The target is a DinB-like domain-containing protein from Deinococcus.

Target sequence: MRMQATPPEATEFPPHYARYVALVGTDDLLAALTGGPDALEALLAGGPPTLGDVSYAPGKWTVKQVLGHLCDSERVFAYRLMRAARGDGTPLPGYDDEAWAAAWDVSGLSVPELLGEFRAVRTASVQLVRHLNGAAWDRTVTANGGVFTVRALAYLIAGHERHHRALLRERYLPG

Starting binder sequence: NEEFIKMVEEIIEEAEDDDMSFWEQDFLYSLLEYLENGGEISEEQEARLYKFYERYVEERRRRR

Predicted starting complex, target first:
């Protein structure tokens, strides 16, 4: 039986990421990761058929764009996690998520199609985390000028989805 | 550097956390720390800072 990770210390990630780590808190990390797709699907199933094309204000992403962003960002964070876990200290670039959301026209995809893509991305992330060597959790990577442990990146993957799930609930769903 | 520091601080104050992406936050917070430690802003950093200032500060003030 593999030891469960503990939450990262505040020194394991840049301070402005603390609120995302806090959204996971003391929850079981693998359970939080594994449960994310079902929780996101359940949230969106409660909305109207046109929810995917809804934005809560001019210039804000549609629900479909938020889903695409979750897929893209998790791929980036999982890649950073993998590089750190393998001991590769090469500094990694940031990414412009506004530009990426603009470049990926998701309007022709359905919400179920995007949820399916997110589930596939998250399944890969879960396996990556599940199979970590014990020594790997403390290894670091520099990404976009910030230093992260593998542990912090795993918590950020879970917390980032929880952040957007809360945003979807609060701003995009009628209530 | 005090002028640029003030600009970064205004952007952070005016923007709600849920409006800024990871990328925007990474840029602004790392620039703030860099400037507070005496770093000199580059032309590219300055141009990007002014784009964020327009989006998060000037546009919002015009709507008030």

Every structure and binding effect described here is predicted by computation rather than measured.

## Variant 1

Next to the starting design, which is the first reference, the E16H/F22L/Q25Y variant is predicted to bind the target worse. In the reference, F22 of the binder's second helix rests against target Y17, Y20, F77 and H160, while Q25 lies on target H16 and hydrogen-bonds to Y20. Loop residue E16 has no stable partner. The variant has no reliable pose, so disruption of the aromatic packing or the hydrogen bond is only an inference.

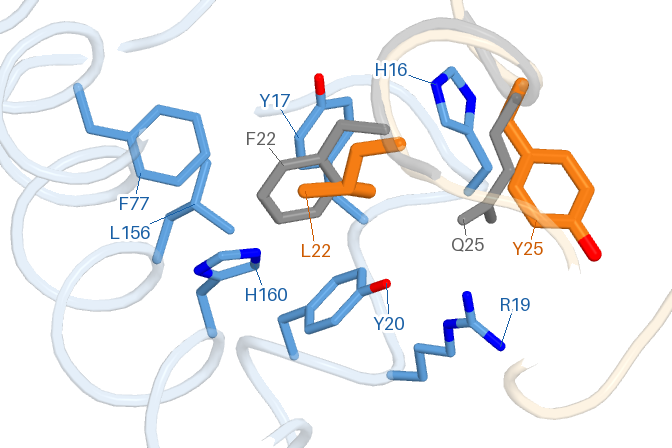
F22L and Q25Y near target H16, Y17, Y20 and F77, with old side chains gray, new ones orange and target residues blue. The close-ups each come from a single predicted structure, whose polar contacts are dashed; only those that persist from model to model count as bonds in the text.

## Variant 2

Taken together, E16R, D17A, F22I and R55K appear binding-neutral in the prediction. Neither binder position 16 nor 17 holds the target, before or after. I22 still meets target Y17 and Y20, though no longer F77 or H160, and K55, in the third helix, preserves the salt bridge to target E98. A smaller hydrophobic residue at 22 is thus tolerated in this combination. The reference stays.

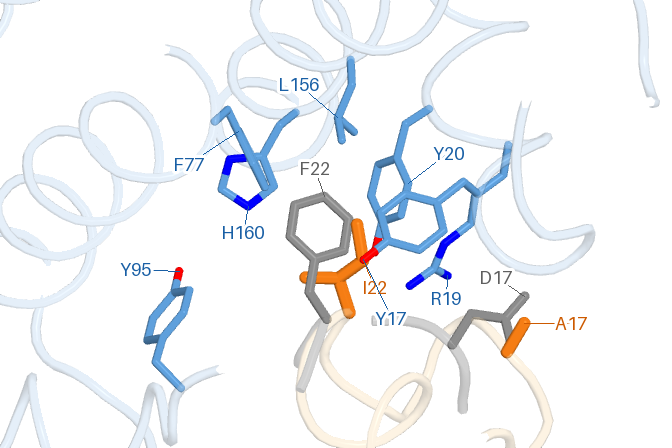
F22I and D17A with target Y17, R19, Y20, F77 and H160.

## Variant 3

The D18N/D26L/Y29I variant probably binds worse, according to the prediction. Binder D26 hydrogen-bonds to target H16, Y17 and N144, which a leucine side chain cannot do. Y29, about a turn along the helix, lies against target H16, whereas loop residue D18 only grazes the target. The variant cannot be placed reliably, but the loss of polar bonding at 26 is a plausible cause.

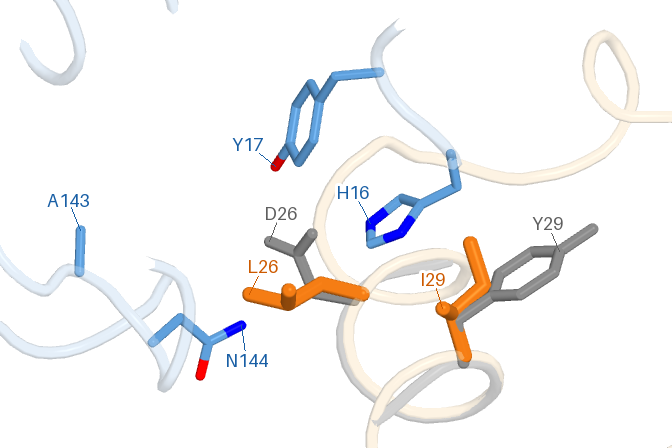
D26L and Y29I, overlaid on the reference pose, with target H16, Y17 and N144.

## Variant 4

Compared with the reference, E16N/D17R/Y29K is predicted to bind worse, and its pose is uncertain. Of the replaced residues, only Y29 has a steady contact, with target H16. Lysine may be a poor substitute for that flat ring, although the loop also loses negative charge near target R19 and R171.

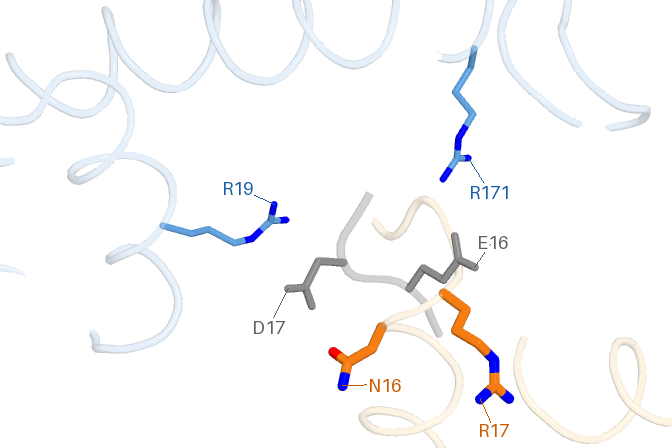
D17R and E16N, overlaid on the reference pose, with target R19 and R171.

## Variant 5

As a set, D17S, D19E, Y29T and R55L appear to disfavor binding in the model. Binder D19 normally hydrogen-bonds to target Y56 and pairs with K60, and glutamate carries its charge farther out. T29 lacks the ring that meets target H16, and L55 cannot form a salt bridge with E98. With no dependable pose, these possible costs cannot be separated.

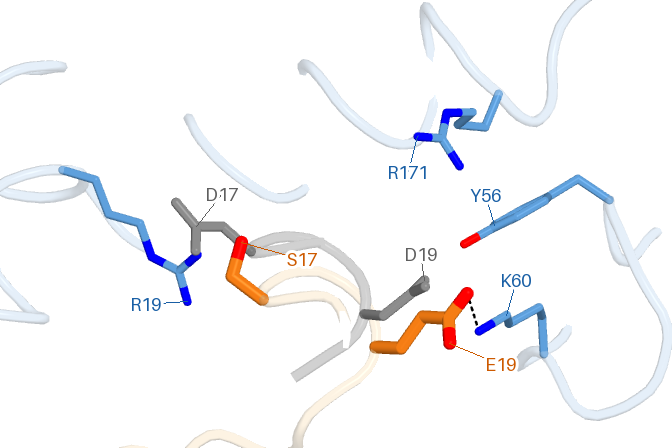
D19E and D17S with target R19, Y56, K60 and R171.

## Variant 6

The D18W/D19M/D26N variant is expected to bind worse, and its placement is unresolved. Hydrophobic residues replace the loop aspartates, including the partner of target K60. Asparagine at 26 keeps the size of aspartate but exchanges an accepting oxygen for a donating amide group, which may suit target H16, Y17 and N144 less well.

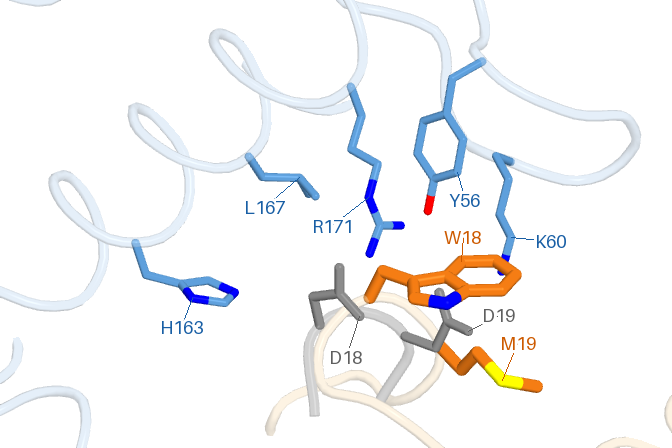
D18W and D19M, overlaid on the reference pose, with target Y56, K60, H163 and R171.

## Variant 7

Relative to the reference, D17K/F22Y/W23F/R55E has weaker predicted binding. Tyrosine brings a hydroxyl to the largely aromatic site of F22, phenylalanine shrinks the ring that lies on target Y95 and D96, and E55 puts an acid where arginine paired with target E98. Repulsion there is plausible, but no trustworthy pose is available to confirm it.

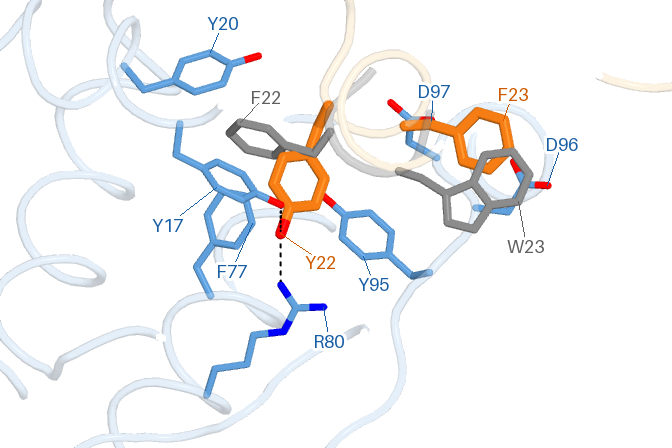
F22Y and W23F with target Y17, Y20, F77, Y95 and D96.

## Variant 8

In combination, D19H and R60N appear to leave predicted binding about the same. H19 gives up the bonds to target Y56 and K60 and only brushes L167. In the third helix, N60 removes a positive charge near target K60, though binder R63 now approaches that lysine. Losses and gains may offset each other, or both may be small. The starting design remains the reference.

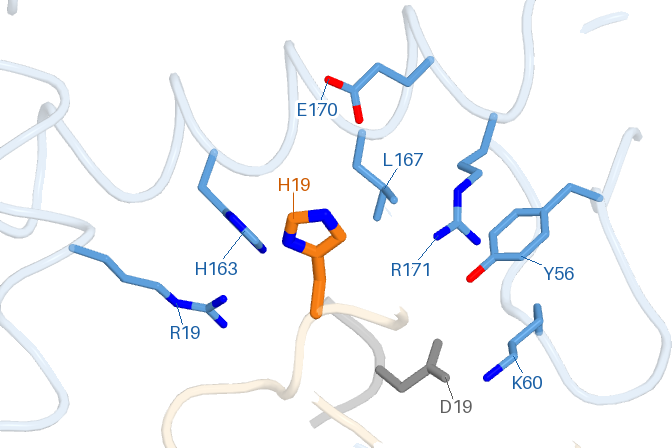
D19H with target Y56, K60, H163 and L167.

## Variant 9

The Q25L/D26F variant probably binds worse, as modelled, and adopts no clear pose. Neither new side chain can hydrogen-bond, whereas the old pair bonds to target H16, Y17, Y20 and N144. Although this patch is rich in rings, it seems to need partners for its polar groups more than additional hydrophobic surface.

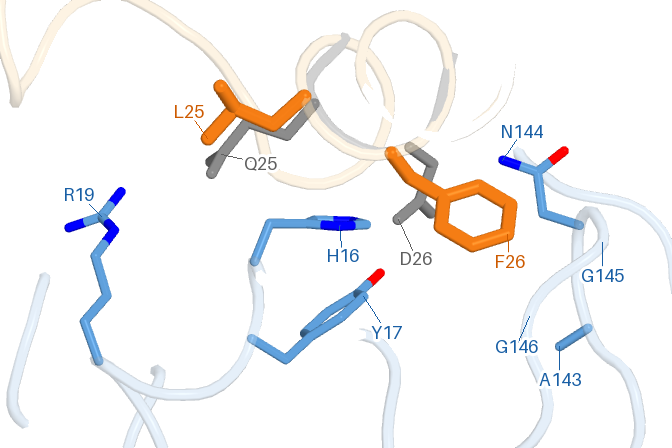
D26F and Q25L, overlaid on the reference pose, with target H16, Y17 and N144.

## Variant 10

Against the reference, D18N/D19A/D26S is predicted to bind worse, without a settled pose. A19 cannot pair with target K60, but variant 8 loses that bridge at no net cost. Suspicion therefore falls more on S26, which is uncharged and may be too short to span target H16, Y17 and N144.

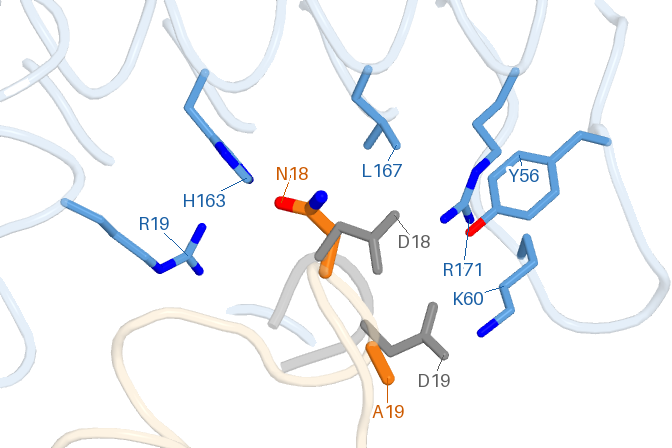
D18N and D19A, overlaid on the reference pose, with target Y56, K60, H163 and R171.

## Variant 11

Together, E16Q and D26E appear unfavorable for predicted binding, and the pose is again uncertain. Binder E16 has no lasting contact to lose, while glutamate at 26 keeps the charge and adds a methylene. This suggests that target H16, Y17 and N144 require a carboxylate at the particular reach of aspartate.

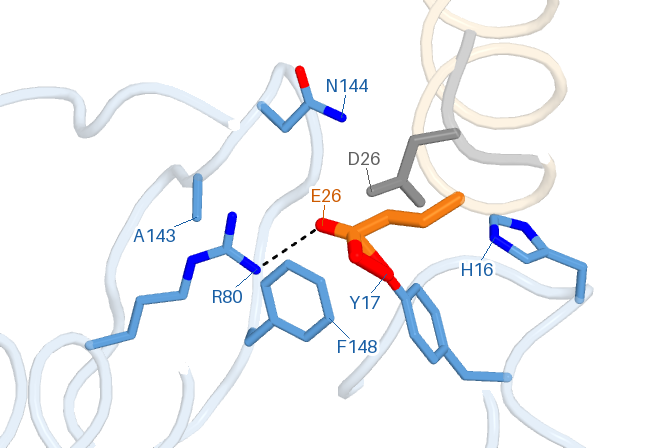
D26E with target H16, Y17 and N144.

## Variant 12

The D19N/F22Q/R55L variant is expected to bind worse. It removes the charges that pair with target K60 and E98, and it offers a polar amide to the rings of target Y17, Y20 and F77. Any of these changes could contribute, and the model finds no convincing arrangement to distinguish them.

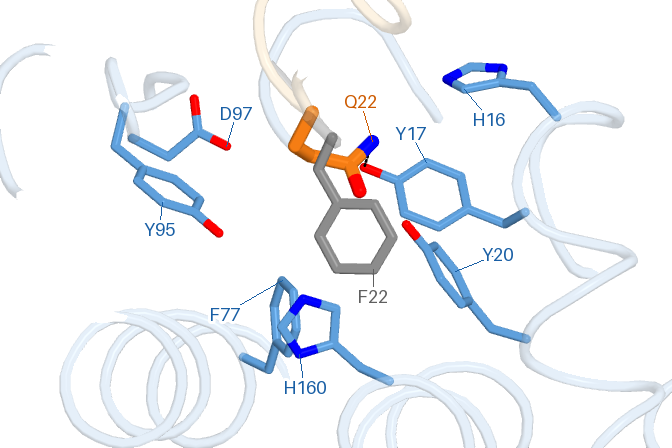
F22Q with target Y17, Y20, F77 and H160.

## Variant 13

Next to the reference, F22Q/D26I/Y29L is computed to bind worse, with no well-defined pose. Along one helical face, hydrophobic position 22 becomes polar, hydrogen-bonding position 26 becomes hydrophobic, and position 29 loses the ring that rests on target H16. The order of chemistries along this face probably matters.

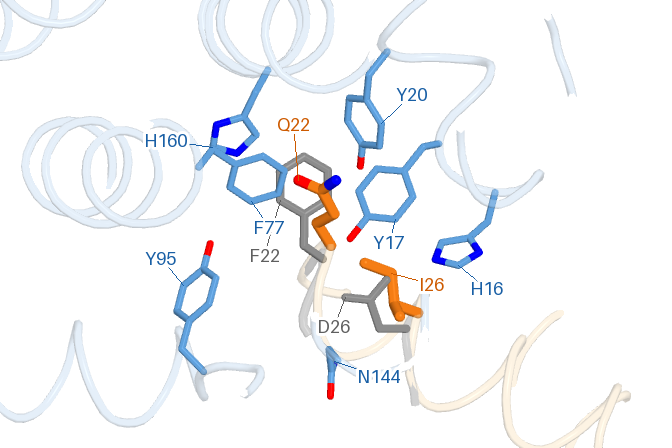
F22Q and D26I, overlaid on the reference pose, with target H16, Y17, Y20, F77 and N144.

## Variant 14

Taken as a pair, S30R and R55K appear to favor binding in the prediction. S30, in the second helix, has no steady partner, but arginine reaches target N144 and G145 and hydrogen-bonds to N144, including its backbone. K55 retains the bridge to target E98, and the F22 backbone gains a bond to target D97. The added reach at 30 is the likelier explanation, though it is not tested alone. This variant becomes the reference.

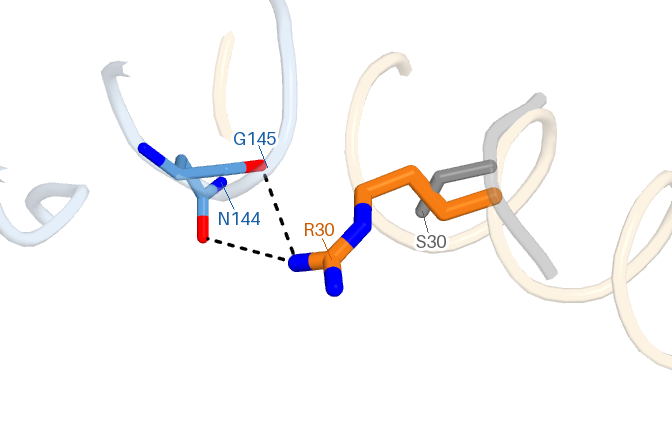
S30R with target N144 and G145.

## Variant 15

The D18E/D19H/E24S/F52L variant probably binds better than this new reference, by the prediction. The longer E18 turns a glancing contact into a salt bridge with target K60. D19, which in this reference lies by target H163 and L167, gives way to a histidine that nestles against W61, H69 and H164 and bonds to D97. S24 removes an acid near target E98, and position 52 makes no stable contact either way.

Binder D17 also pairs with target R171, although R30 loses some of its hold on N144 and the F22 backbone bond disappears. Better charge matching may explain the net gain. All four mutations are carried forward.

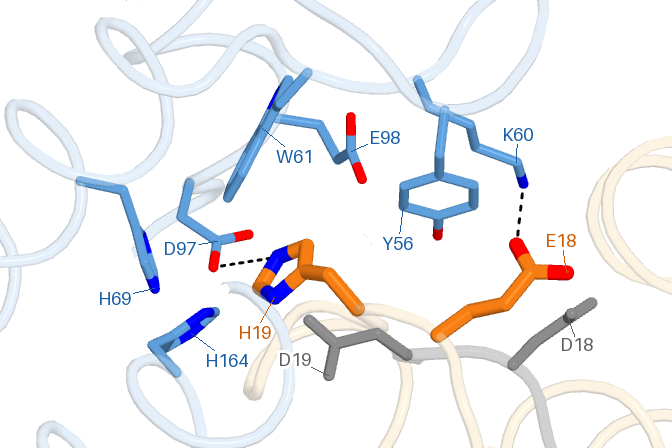
D19H and D18E with target K60, W61, H69, D97 and H164.

## Variant 16

Compared with the reference, S21G/W23E/R60N is predicted to bind far better. W23 lies against target G94, Y95, D96 and N144, whereas E23 forms a salt bridge with R80 and hydrogen-bonds to N144 and the Y95 backbone. G21, just before the helix, gives up the serine's bond to target D97, but the E23 backbone now bonds to that residue. N60 replaces a positive charge near target R171 with a hydrogen bond to K60.

Binder E18 gains bonds to target Y56 and H163, while D17 loses its bridge to R171. The polar network at 23 is an attractive explanation, since R60N brings no net gain in variant 8, but the mutations are not isolated. This variant becomes the reference.

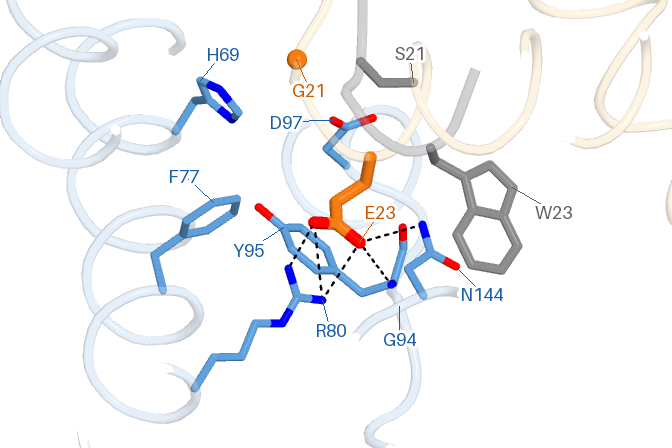
W23E and S21G with target R80, Y95, D97 and N144.

## Variant 17

Jointly, F22M, R48H and R63K appear to disfavor binding strongly in the model. M22 still meets target Y17, Y20, F77 and H160, but loses L156 and the backbone bond to D97. In the third helix, H48 touches target D96 without the arginine's salt bridge, although binder K51 picks one up. K63 shifts from target A57 to P58, away from like charges. Binder E18 and E23 lose bonds to target H163 and N144, respectively. These scattered losses suggest a looser fit but do not fully explain so large a drop. The reference is retained.

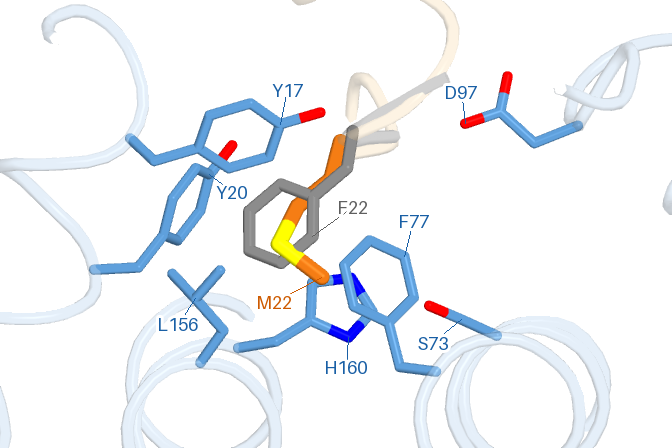
F22M with target Y17, Y20, F77, L156 and H160.

## Variant 18

The E16K/H19D/E33K variant is expected to bind better. K16 keeps the backbone bond to target R19, and position 33 has no steady contact in either form. Restoring aspartate at 19 gives up packing on target H164, L167 and neighboring residues in exchange for hydrogen bonds involving Y56 and the W61 backbone. D19 also lies against target K60, though close to the like-charged E98. Binder D17 gains a salt bridge with target R19, and E18 packs against Y56. The rearranged loop may account for the gain, and the variant becomes the reference.

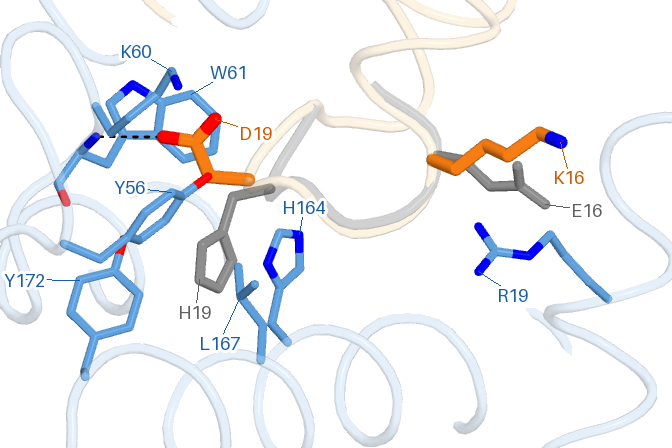
H19D and E16K with target R19, Y56, K60, W61 and H164.

## What the predictions favor

Variant 18 is the best design overall, with a confidently modelled interface and far better predicted binding than the start. It carries E16K, D18E, S21G, W23E, E24S, S30R, E33K, F52L, R55K and R60N.

Final binder sequence: NEEFIKMVEEIIEEAKDEDMGFESQDFLYRLLKYLENGGEISEEQEARLYKLYEKYVEENRRRR

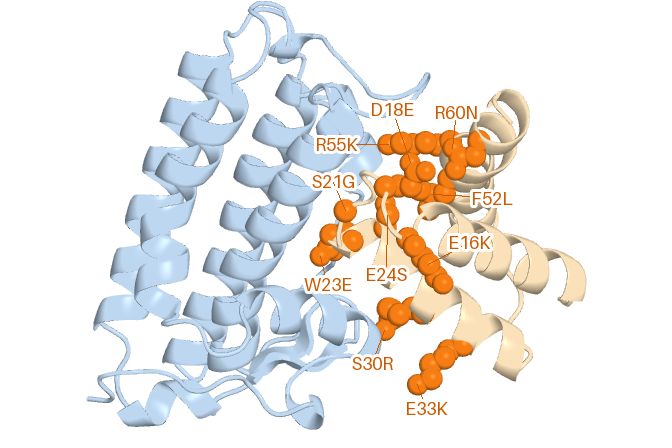
The final complex, with the target pale blue, the binder pale orange and side chains that differ from the start as orange spheres.

The predictions favor an interface centered on the binder's second helix. Position 22 needs a hydrophobic side chain, preferably phenylalanine, against target Y17, Y20, F77, L156 and H160. Position 26 calls for aspartate to bond with target H16 and Y17, flanked by Q25 at Y20 and Y29 at H16. Glutamate at 23 suits target R80 and the Y95 backbone, and arginine at 30 reaches N144.

Around this core, the favored loop is acidic at 17 to 19, facing target R19, K60 and R171, although 19 also accommodates histidine. The third helix supplies positive residues at 48 and 55 for target D96 and E98, and a neutral polar residue at 60 for K60.

The predictions argue against replacing D26, even conservatively, and against a polar residue at 22, loss of Q25 or Y29, or loss of the positive charge at 55. Every variant with such a change fares worse, though each also carries other mutations, so these preferences remain inferences.